The target, an ASCH domain-containing protein: MNKLHLPLTYHWFDEIESGRKTCEYRRFTEGWSKRLSRLKKSDLVVFHRGYSSRTITRRIVNIRLVDGWNLPNEVYQFFGRPNESRFFEITFE

The starting design, a 90-residue minibinder: QSPYEFLFEDVEEGEREEAKRKVKERIIAKLREKGYTDPRKAPIDVQVEAFIEAVQEELGKYDPEMAKINTPPEDARPVYDAFAEEVLFQ

Here is the predicted structure of the unmutated complex.
Amino acid sequence: MNKLHLPLTYHWFDEIESGRKTCEYRRFTEGWSKRLSRLKKSDLVVFHRGYSSRTITRRIVNIRLVDGWNLPNEVYQFFGRPNESRFFEITFE
Amino acid sequence: QSPYEFLFEDVEEGEREEAKRKVKERIIAKLREKGYTDPRKAPIDVQVEAFIEAVQEELGKYDPEMAKINTPPEDARPVYDAFAEEVLFQ
């Protein structure tokens, strides 16, 4: 069983903790491709509230590539309107 | 696994020790700029702030989102304590 650790801003962490956010996004890069290639459905993602030891753990439901223009609006703005970029979408429960 | 190890998740496994060394060196440099040639003599909050800034700057090179993470020193303290014990003061 593999775990992925993701530190987040307090805002994004709190959105996941509340259950309002069930997907997380990372840029489609060689580094992320390698890190995510070892993960599968039912592996764990451990979110950290900032650089702290406060964590929440979710189970990975799916990992797929999405186009930047299809990102949720708040996420799209966070990444700077990345029209031509692709992103890993990590869905969790 | 050490409490700070998650900070290096974005770093390739073969580069992680070098990345830790670079964070250490940046902490030392930041504290020296503030007049502390011995990092242990800086107030603990100053040490933790230097750590947070060093992580933002060094690990932001691997993932720009790391540079956007602001953590109050009191919340980062346990992660810093482990890093200091195992890396900074070795």

The site centred on the target's loop residue Tyr51 and neighbouring strands bearing His5, Pro7, Leu8 and His48. Binder residues including Phe6, Leu7, Ile52, Val55, Met66 and Ile69 gathered around that tyrosine. Elsewhere, binder Asp10 formed a salt bridge with target Arg35, and the binder's fourth helix lay against target Phe78 and Phe79. All structures and binding changes described here were computed, not measured.

The first mutant changed the binder's phenylalanine 6 to isoleucine and glutamine 56 to leucine. In short, the prediction was much worse binding. Phe6 had rested against target His5, Pro7, His48 and Tyr51, and Gln56 against the same tyrosine. The mutant could not be placed reliably, so no new contacts could explain the loss.

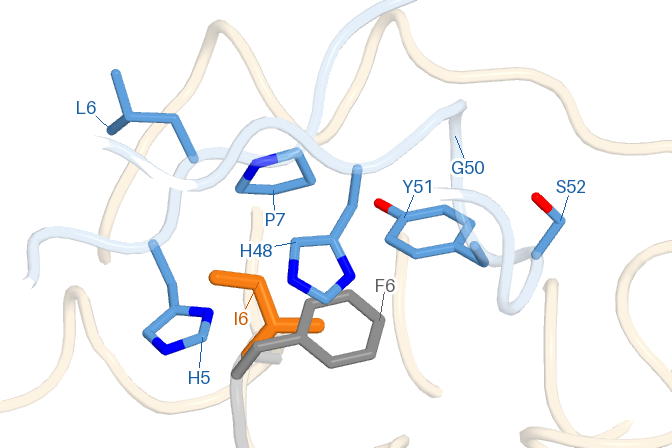
Phenylalanine 6 to isoleucine near target His5, Pro7, His48 and Tyr51, with the old side chain gray, the new one orange and target residues blue. Dashes in these pictures mark polar contacts in a single prediction; a bond that most other predictions lack is treated as absent in the text.

Bearing phenylalanine 6 to serine and proline 78 to leucine, the binder was predicted to bind far less strongly than the starting design. Ser6 retained only target His5, while position 78 grazed target Ser53 both before and after. The missing ring was the likelier cause, since a small hydroxyl side chain cannot cover the same surface.

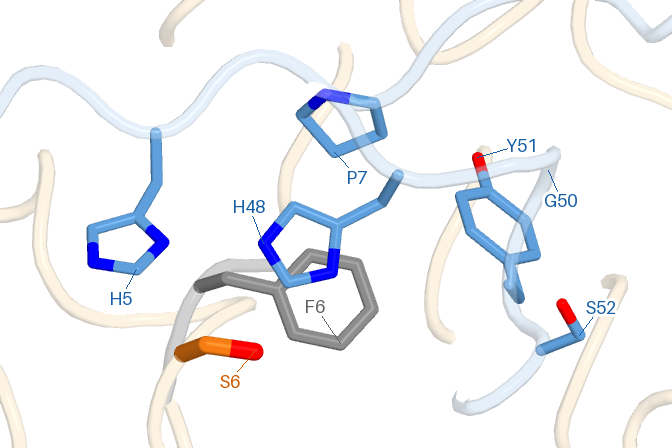
Phenylalanine 6 to serine, with target His5, Pro7, His48 and Tyr51.

Once the starting binder acquired phenylalanine 6 to asparagine and glutamate 9 to arginine, the complex was expected to be much less stable. Asn6 reached target His5 and His48 but lost Pro7 and Tyr51, whereas Arg9 still met His5. Reduced nonpolar packing was a plausible cause, though the charge reversal may have contributed.

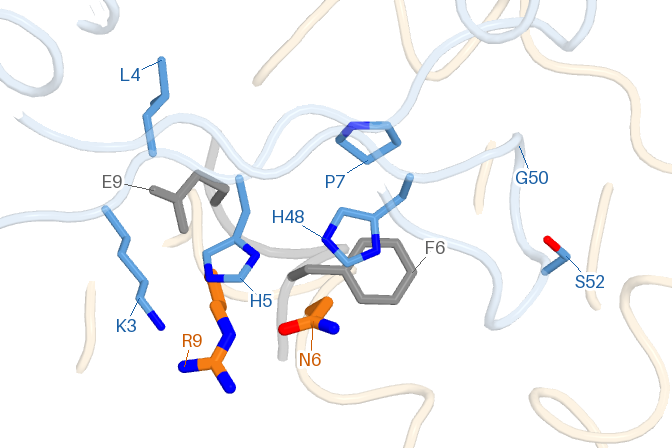
Phenylalanine 6 to asparagine and glutamate 9 to arginine, near target His5, Pro7 and His48.

For tyrosine 4 to proline with aspartate 10 to phenylalanine, the forecast was essentially unchanged binding. Position 4 had no lasting target contact in either form. Phe10 gave up the salt bridge but lay against target Leu6, Pro7, Trp32 and Arg35, with a backbone hydrogen bond to that arginine. Gains and losses may have cancelled, and the starting sequence remained the working design.

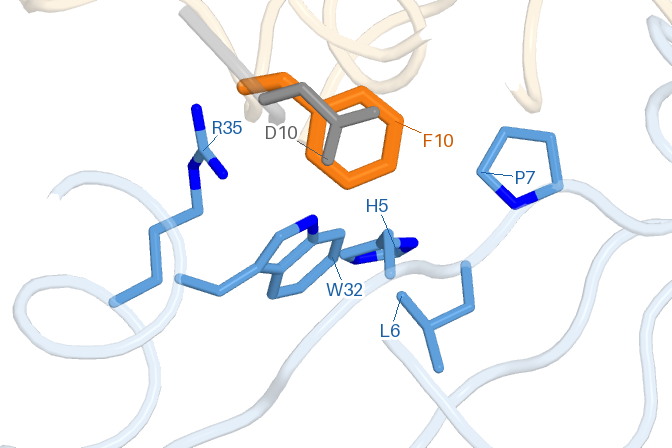
Aspartate 10 to phenylalanine, among target Leu6, Pro7, Trp32 and Arg35.

Carrying aspartate 10 to lysine and threonine 71 to aspartate, the binder had far weaker predicted binding. No dependable arrangement of the complex emerged. Judging from the old contacts, lysine would have brought a like charge toward target Arg35, and aspartate an acid to where Thr71 had packed against target Tyr51 and hydrogen-bonded to its backbone.

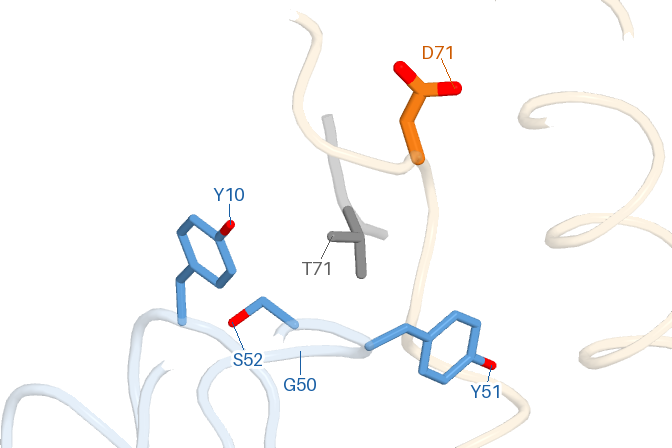
Threonine 71 to aspartate, overlaid on the earlier pose beside target Tyr10 and Tyr51.

With valine 11 to aspartate and threonine 71 to tyrosine, the modelled complex became much less stable. Its geometry was also uncertain. Val11 had made no persistent target contact, so suspicion fell on position 71, where a bulky ring might not have fitted the threonine's place against target Tyr51.

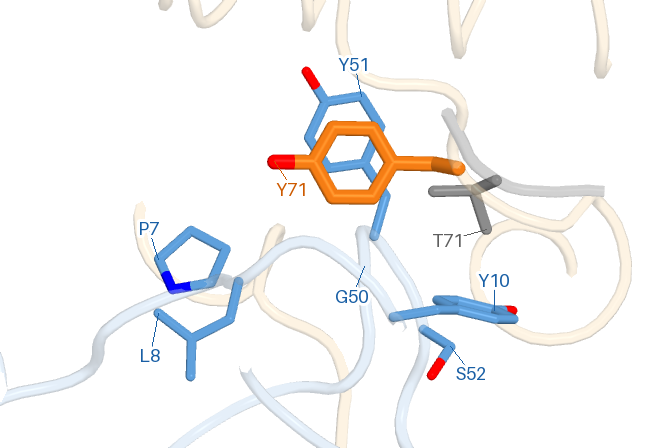
Threonine 71 to tyrosine, overlaid on the earlier pose near target Tyr10, Gly50 and Tyr51.

The computed verdict on phenylalanine 6 to serine with methionine 66 to glutamate was much worse binding. The binder shifted, and Ser6 only brushed target His5 and His48. Met66 had contacted target Pro7 and Tyr51, including a backbone hydrogen bond to the latter; Glu66 instead paired with target Arg26. That salt bridge apparently could not replace the central packing.

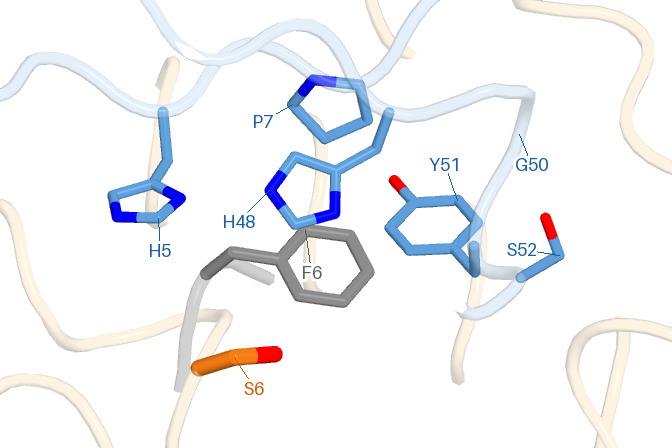
Phenylalanine 6 to serine, beside target His5, His48 and Tyr51.

Bearing leucine 7 to isoleucine and aspartate 10 to glycine, the binder was predicted to bind more strongly. Ile7 stayed against target Tyr51, while Gly10 scarcely reached target Arg35. Binder Glu9 took over the salt bridge to that arginine and gained a hydrogen bond to the backbone of target His5. Binder Glu65 also met target Arg26, although Gln56 eased away from target Tyr51. Removing the aspartate may have let its neighbour settle more favourably, but neither swap was tested alone. This mutant became the working design.

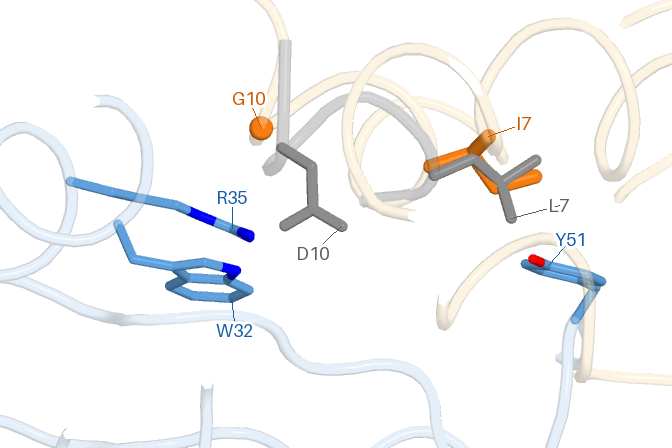
Aspartate 10 to glycine and leucine 7 to isoleucine, with target Trp32, Arg35 and Tyr51.

When that design acquired phenylalanine 6 to arginine and glutamine 56 to phenylalanine, the complex was expected to be far less stable. The mutant had no trustworthy placement. Since Gln56 had by then only skimmed target Tyr51, the likelier difficulty was a flexible, charged chain in the space the Phe6 ring had filled.

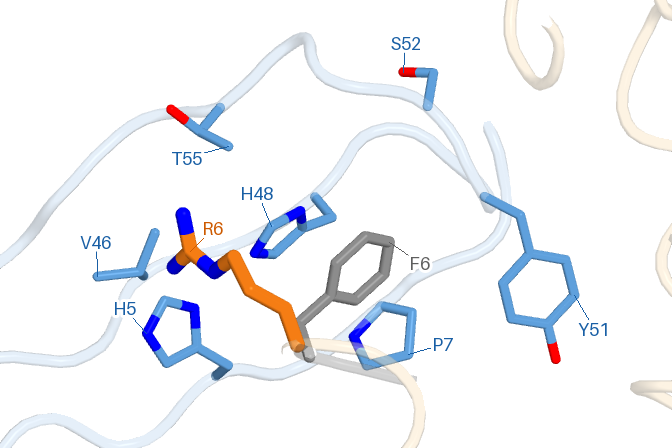
Phenylalanine 6 to arginine, overlaid on the earlier pose among target His5, Pro7, His48 and Tyr51.

For glutamate 9 to arginine with glutamate 12 to isoleucine, the prediction came down to much worse binding. Glu9 and Glu12 had formed salt bridges with target Arg35 and Lys34, respectively. The new contacts could not be established, but removing both acids and adding a positive charge plausibly spoiled the match to this basic patch.

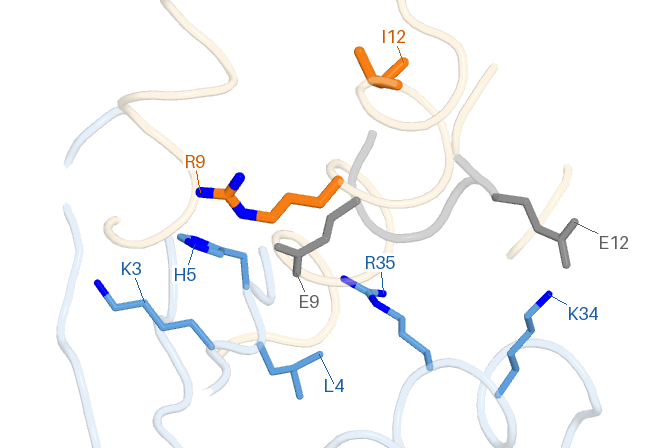
Glutamate 9 to arginine and glutamate 12 to isoleucine, overlaid on the earlier pose near target His5, Lys34 and Arg35.

With isoleucine 7 to lysine and isoleucine 69 to leucine, the binder was computed to hold the target far less strongly. Ile7 had touched target Tyr51, and Ile69 had nestled among target Pro7, Leu8, Gly50 and Tyr51. Added charge or altered branching could have disturbed this cluster, but there was no reliable structure to distinguish them.

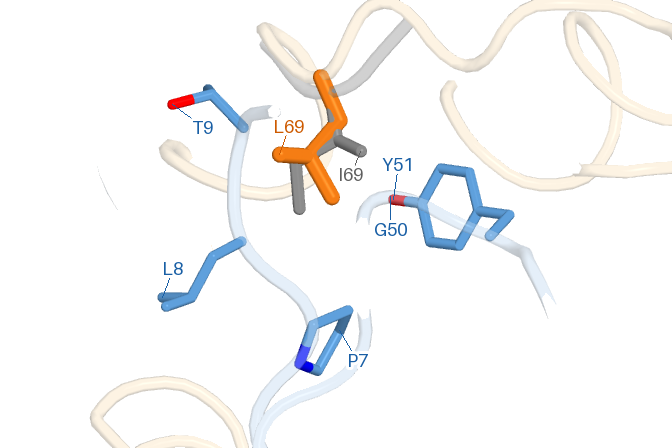
Isoleucine 69 to leucine, overlaid on the earlier pose by target Pro7, Leu8, Gly50 and Tyr51.

Given methionine 66 to phenylalanine and isoleucine 69 to leucine, the complex was predicted to be less stable. Phe66 preserved the methionine's contacts with target Pro7 and Tyr51, while Leu69 exchanged target Gly50 for Thr9, and binder Glu65 left target Arg26. Both swaps kept nonpolar character, which suggested that shape mattered here too.

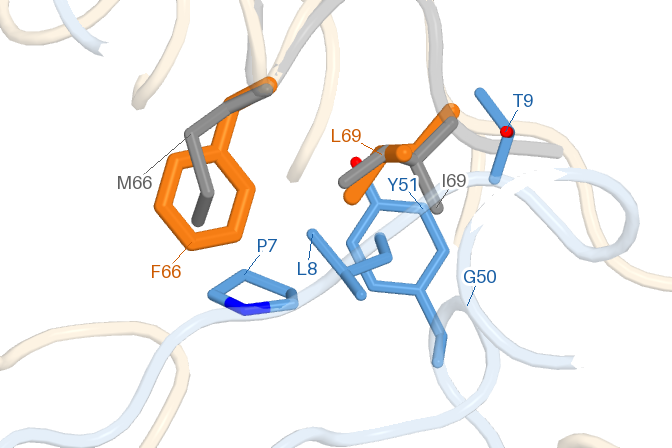
Isoleucine 69 to leucine and methionine 66 to phenylalanine, with target Pro7, Thr9, Gly50 and Tyr51.

In brief, glycine 10 to glutamine with glutamate 12 to glycine gave better predicted binding. Where glycine had offered almost nothing, Gln10 lay against target Pro7 and hydrogen-bonded to target Arg35 and the His5 backbone. An amide can both donate and accept hydrogen bonds, which may have suited these partners and outweighed the lost bridge from Glu12 to target Lys34.

The surrounding contacts adjusted as well. Binder Leu59 reached target Tyr51, Glu65 paired with target Arg27, Phe6 traded target Pro7 for Ser52, and Glu9 released target His5. Both swaps were carried into the working design.

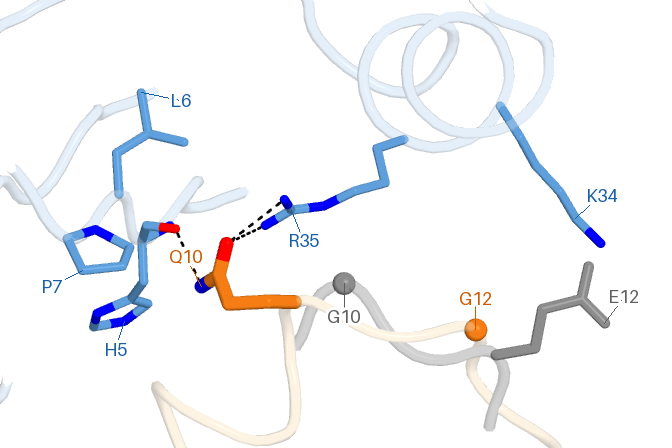
Glycine 10 to glutamine and glutamate 12 to glycine, near target His5, Pro7, Lys34 and Arg35.

Bearing glutamine 10 to proline and methionine 66 to phenylalanine, this binder was expected to bind less strongly. Pro10 touched only target Trp32, while position 66 moved from that tryptophan onto target Pro7 and Tyr51, keeping its backbone hydrogen bond. Proline could not reproduce the amide's hydrogen bonds and may have strained the first helix, though Phe66 could have shared the blame.

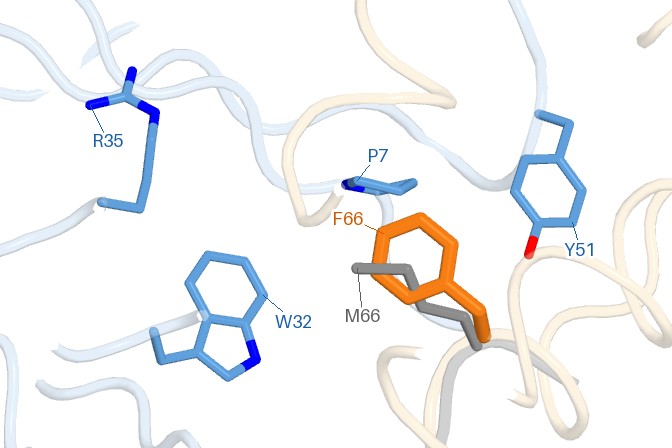
Methionine 66 to phenylalanine, with target Pro7, Trp32 and Tyr51.

Once the working design took on phenylalanine 6 to tyrosine and glutamine 10 to tyrosine, the modelled complex was less stable. Tyr6 gained target Pro7 and a hydrogen bond to the Ser52 backbone but lost Tyr51. Tyr10 still bonded to the backbone of target His5 and lay against Pro7, Trp32 and Arg35. These ample contacts did not readily explain the decline.

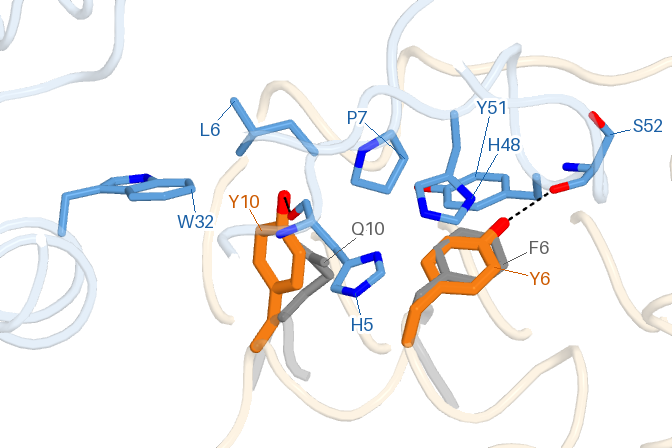
Phenylalanine 6 to tyrosine and glutamine 10 to tyrosine, among target His5, Pro7, Trp32, Tyr51 and Ser52.

The forecast for isoleucine 52 to valine with proline 64 to glutamine was much worse binding. Ile52 had touched target Tyr51 and Pro64 target Arg27, but neither replacement held a steady contact. The binder shifted, and its Glu65 lost target Arg27 and Phe79. Shorter reach at position 52, greater flexibility at the start of the fourth helix, or both may have been responsible.

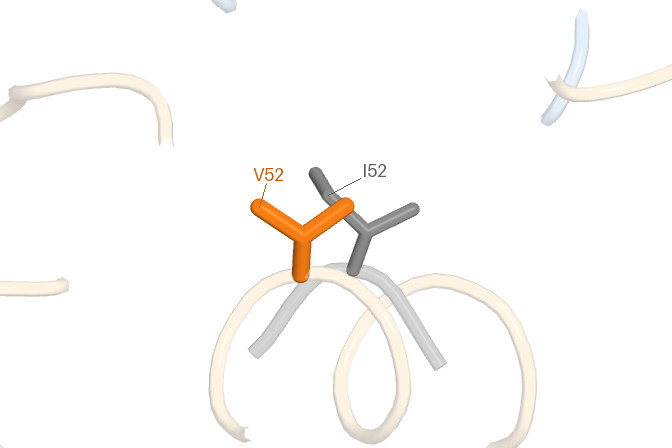
Isoleucine 52 to valine, with the old binder overlaid on the new pose and no target residue near enough to draw.

Carrying proline 64 to tryptophan and isoleucine 69 to threonine, the binder was predicted to bind far less strongly. Trp64 did not keep the contact with target Arg27, and Thr69 met target Thr9 and Tyr51 but lost Pro7, Leu8 and Gly50. The hydrogen bonds of binder Gln10 also vanished, suggesting that the disturbance had spread across the interface.

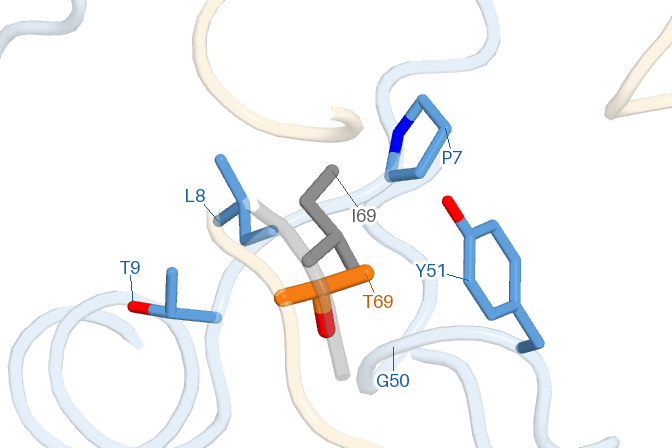
Isoleucine 69 to threonine, beside target Pro7, Leu8, Thr9 and Tyr51.

The best design overall therefore combined leucine 7 to isoleucine, aspartate 10 to glutamine (by way of glycine) and glutamate 12 to glycine. Its interface was modelled with confidence, and its predicted binding was far better than that of the start.

Its sequence: QSPYEFIFEQVGEGEREEAKRKVKERIIAKLREKGYTDPRKAPIDVQVEAFIEAVQEELGKYDPEMAKINTPPEDARPVYDAFAEEVLFQ

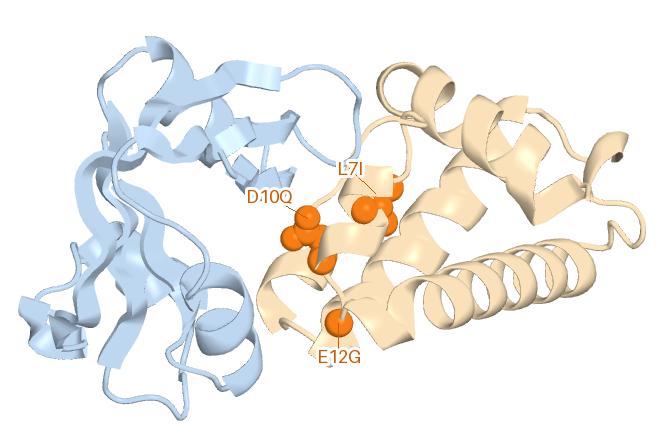
The whole final complex, with the target pale blue, the binder pale orange and side chains that differ from the start as orange spheres.

The predictions favoured a closely fitted nonpolar surround for target Tyr51, supplied by binder Phe6, Ile7, Ile52, Val55, Leu59 and Ile69 and supported by hydrogen bonds from Thr71 and the Met66 backbone. Phenylalanine at 6, methionine at 66, isoleucine at 69 and threonine at 71 appeared most worth keeping, since every mutant that replaced them fared worse, although swaps always came in pairs.

Around that centre, the favoured design had a hydrogen-bonding amide at position 10 between target His5 and Arg35, Pro64 against target Arg27, and the acids Glu13 and Glu65 facing target Arg38 and Arg27. Binder Lys68 engaged target Phe78, while Pro72 and Asp75 met target Tyr10. The predictions argued against shrinking, reshaping or charging the side chains around target Tyr51, and against placing positive charge at binder positions 9 or 10, opposite target Arg35.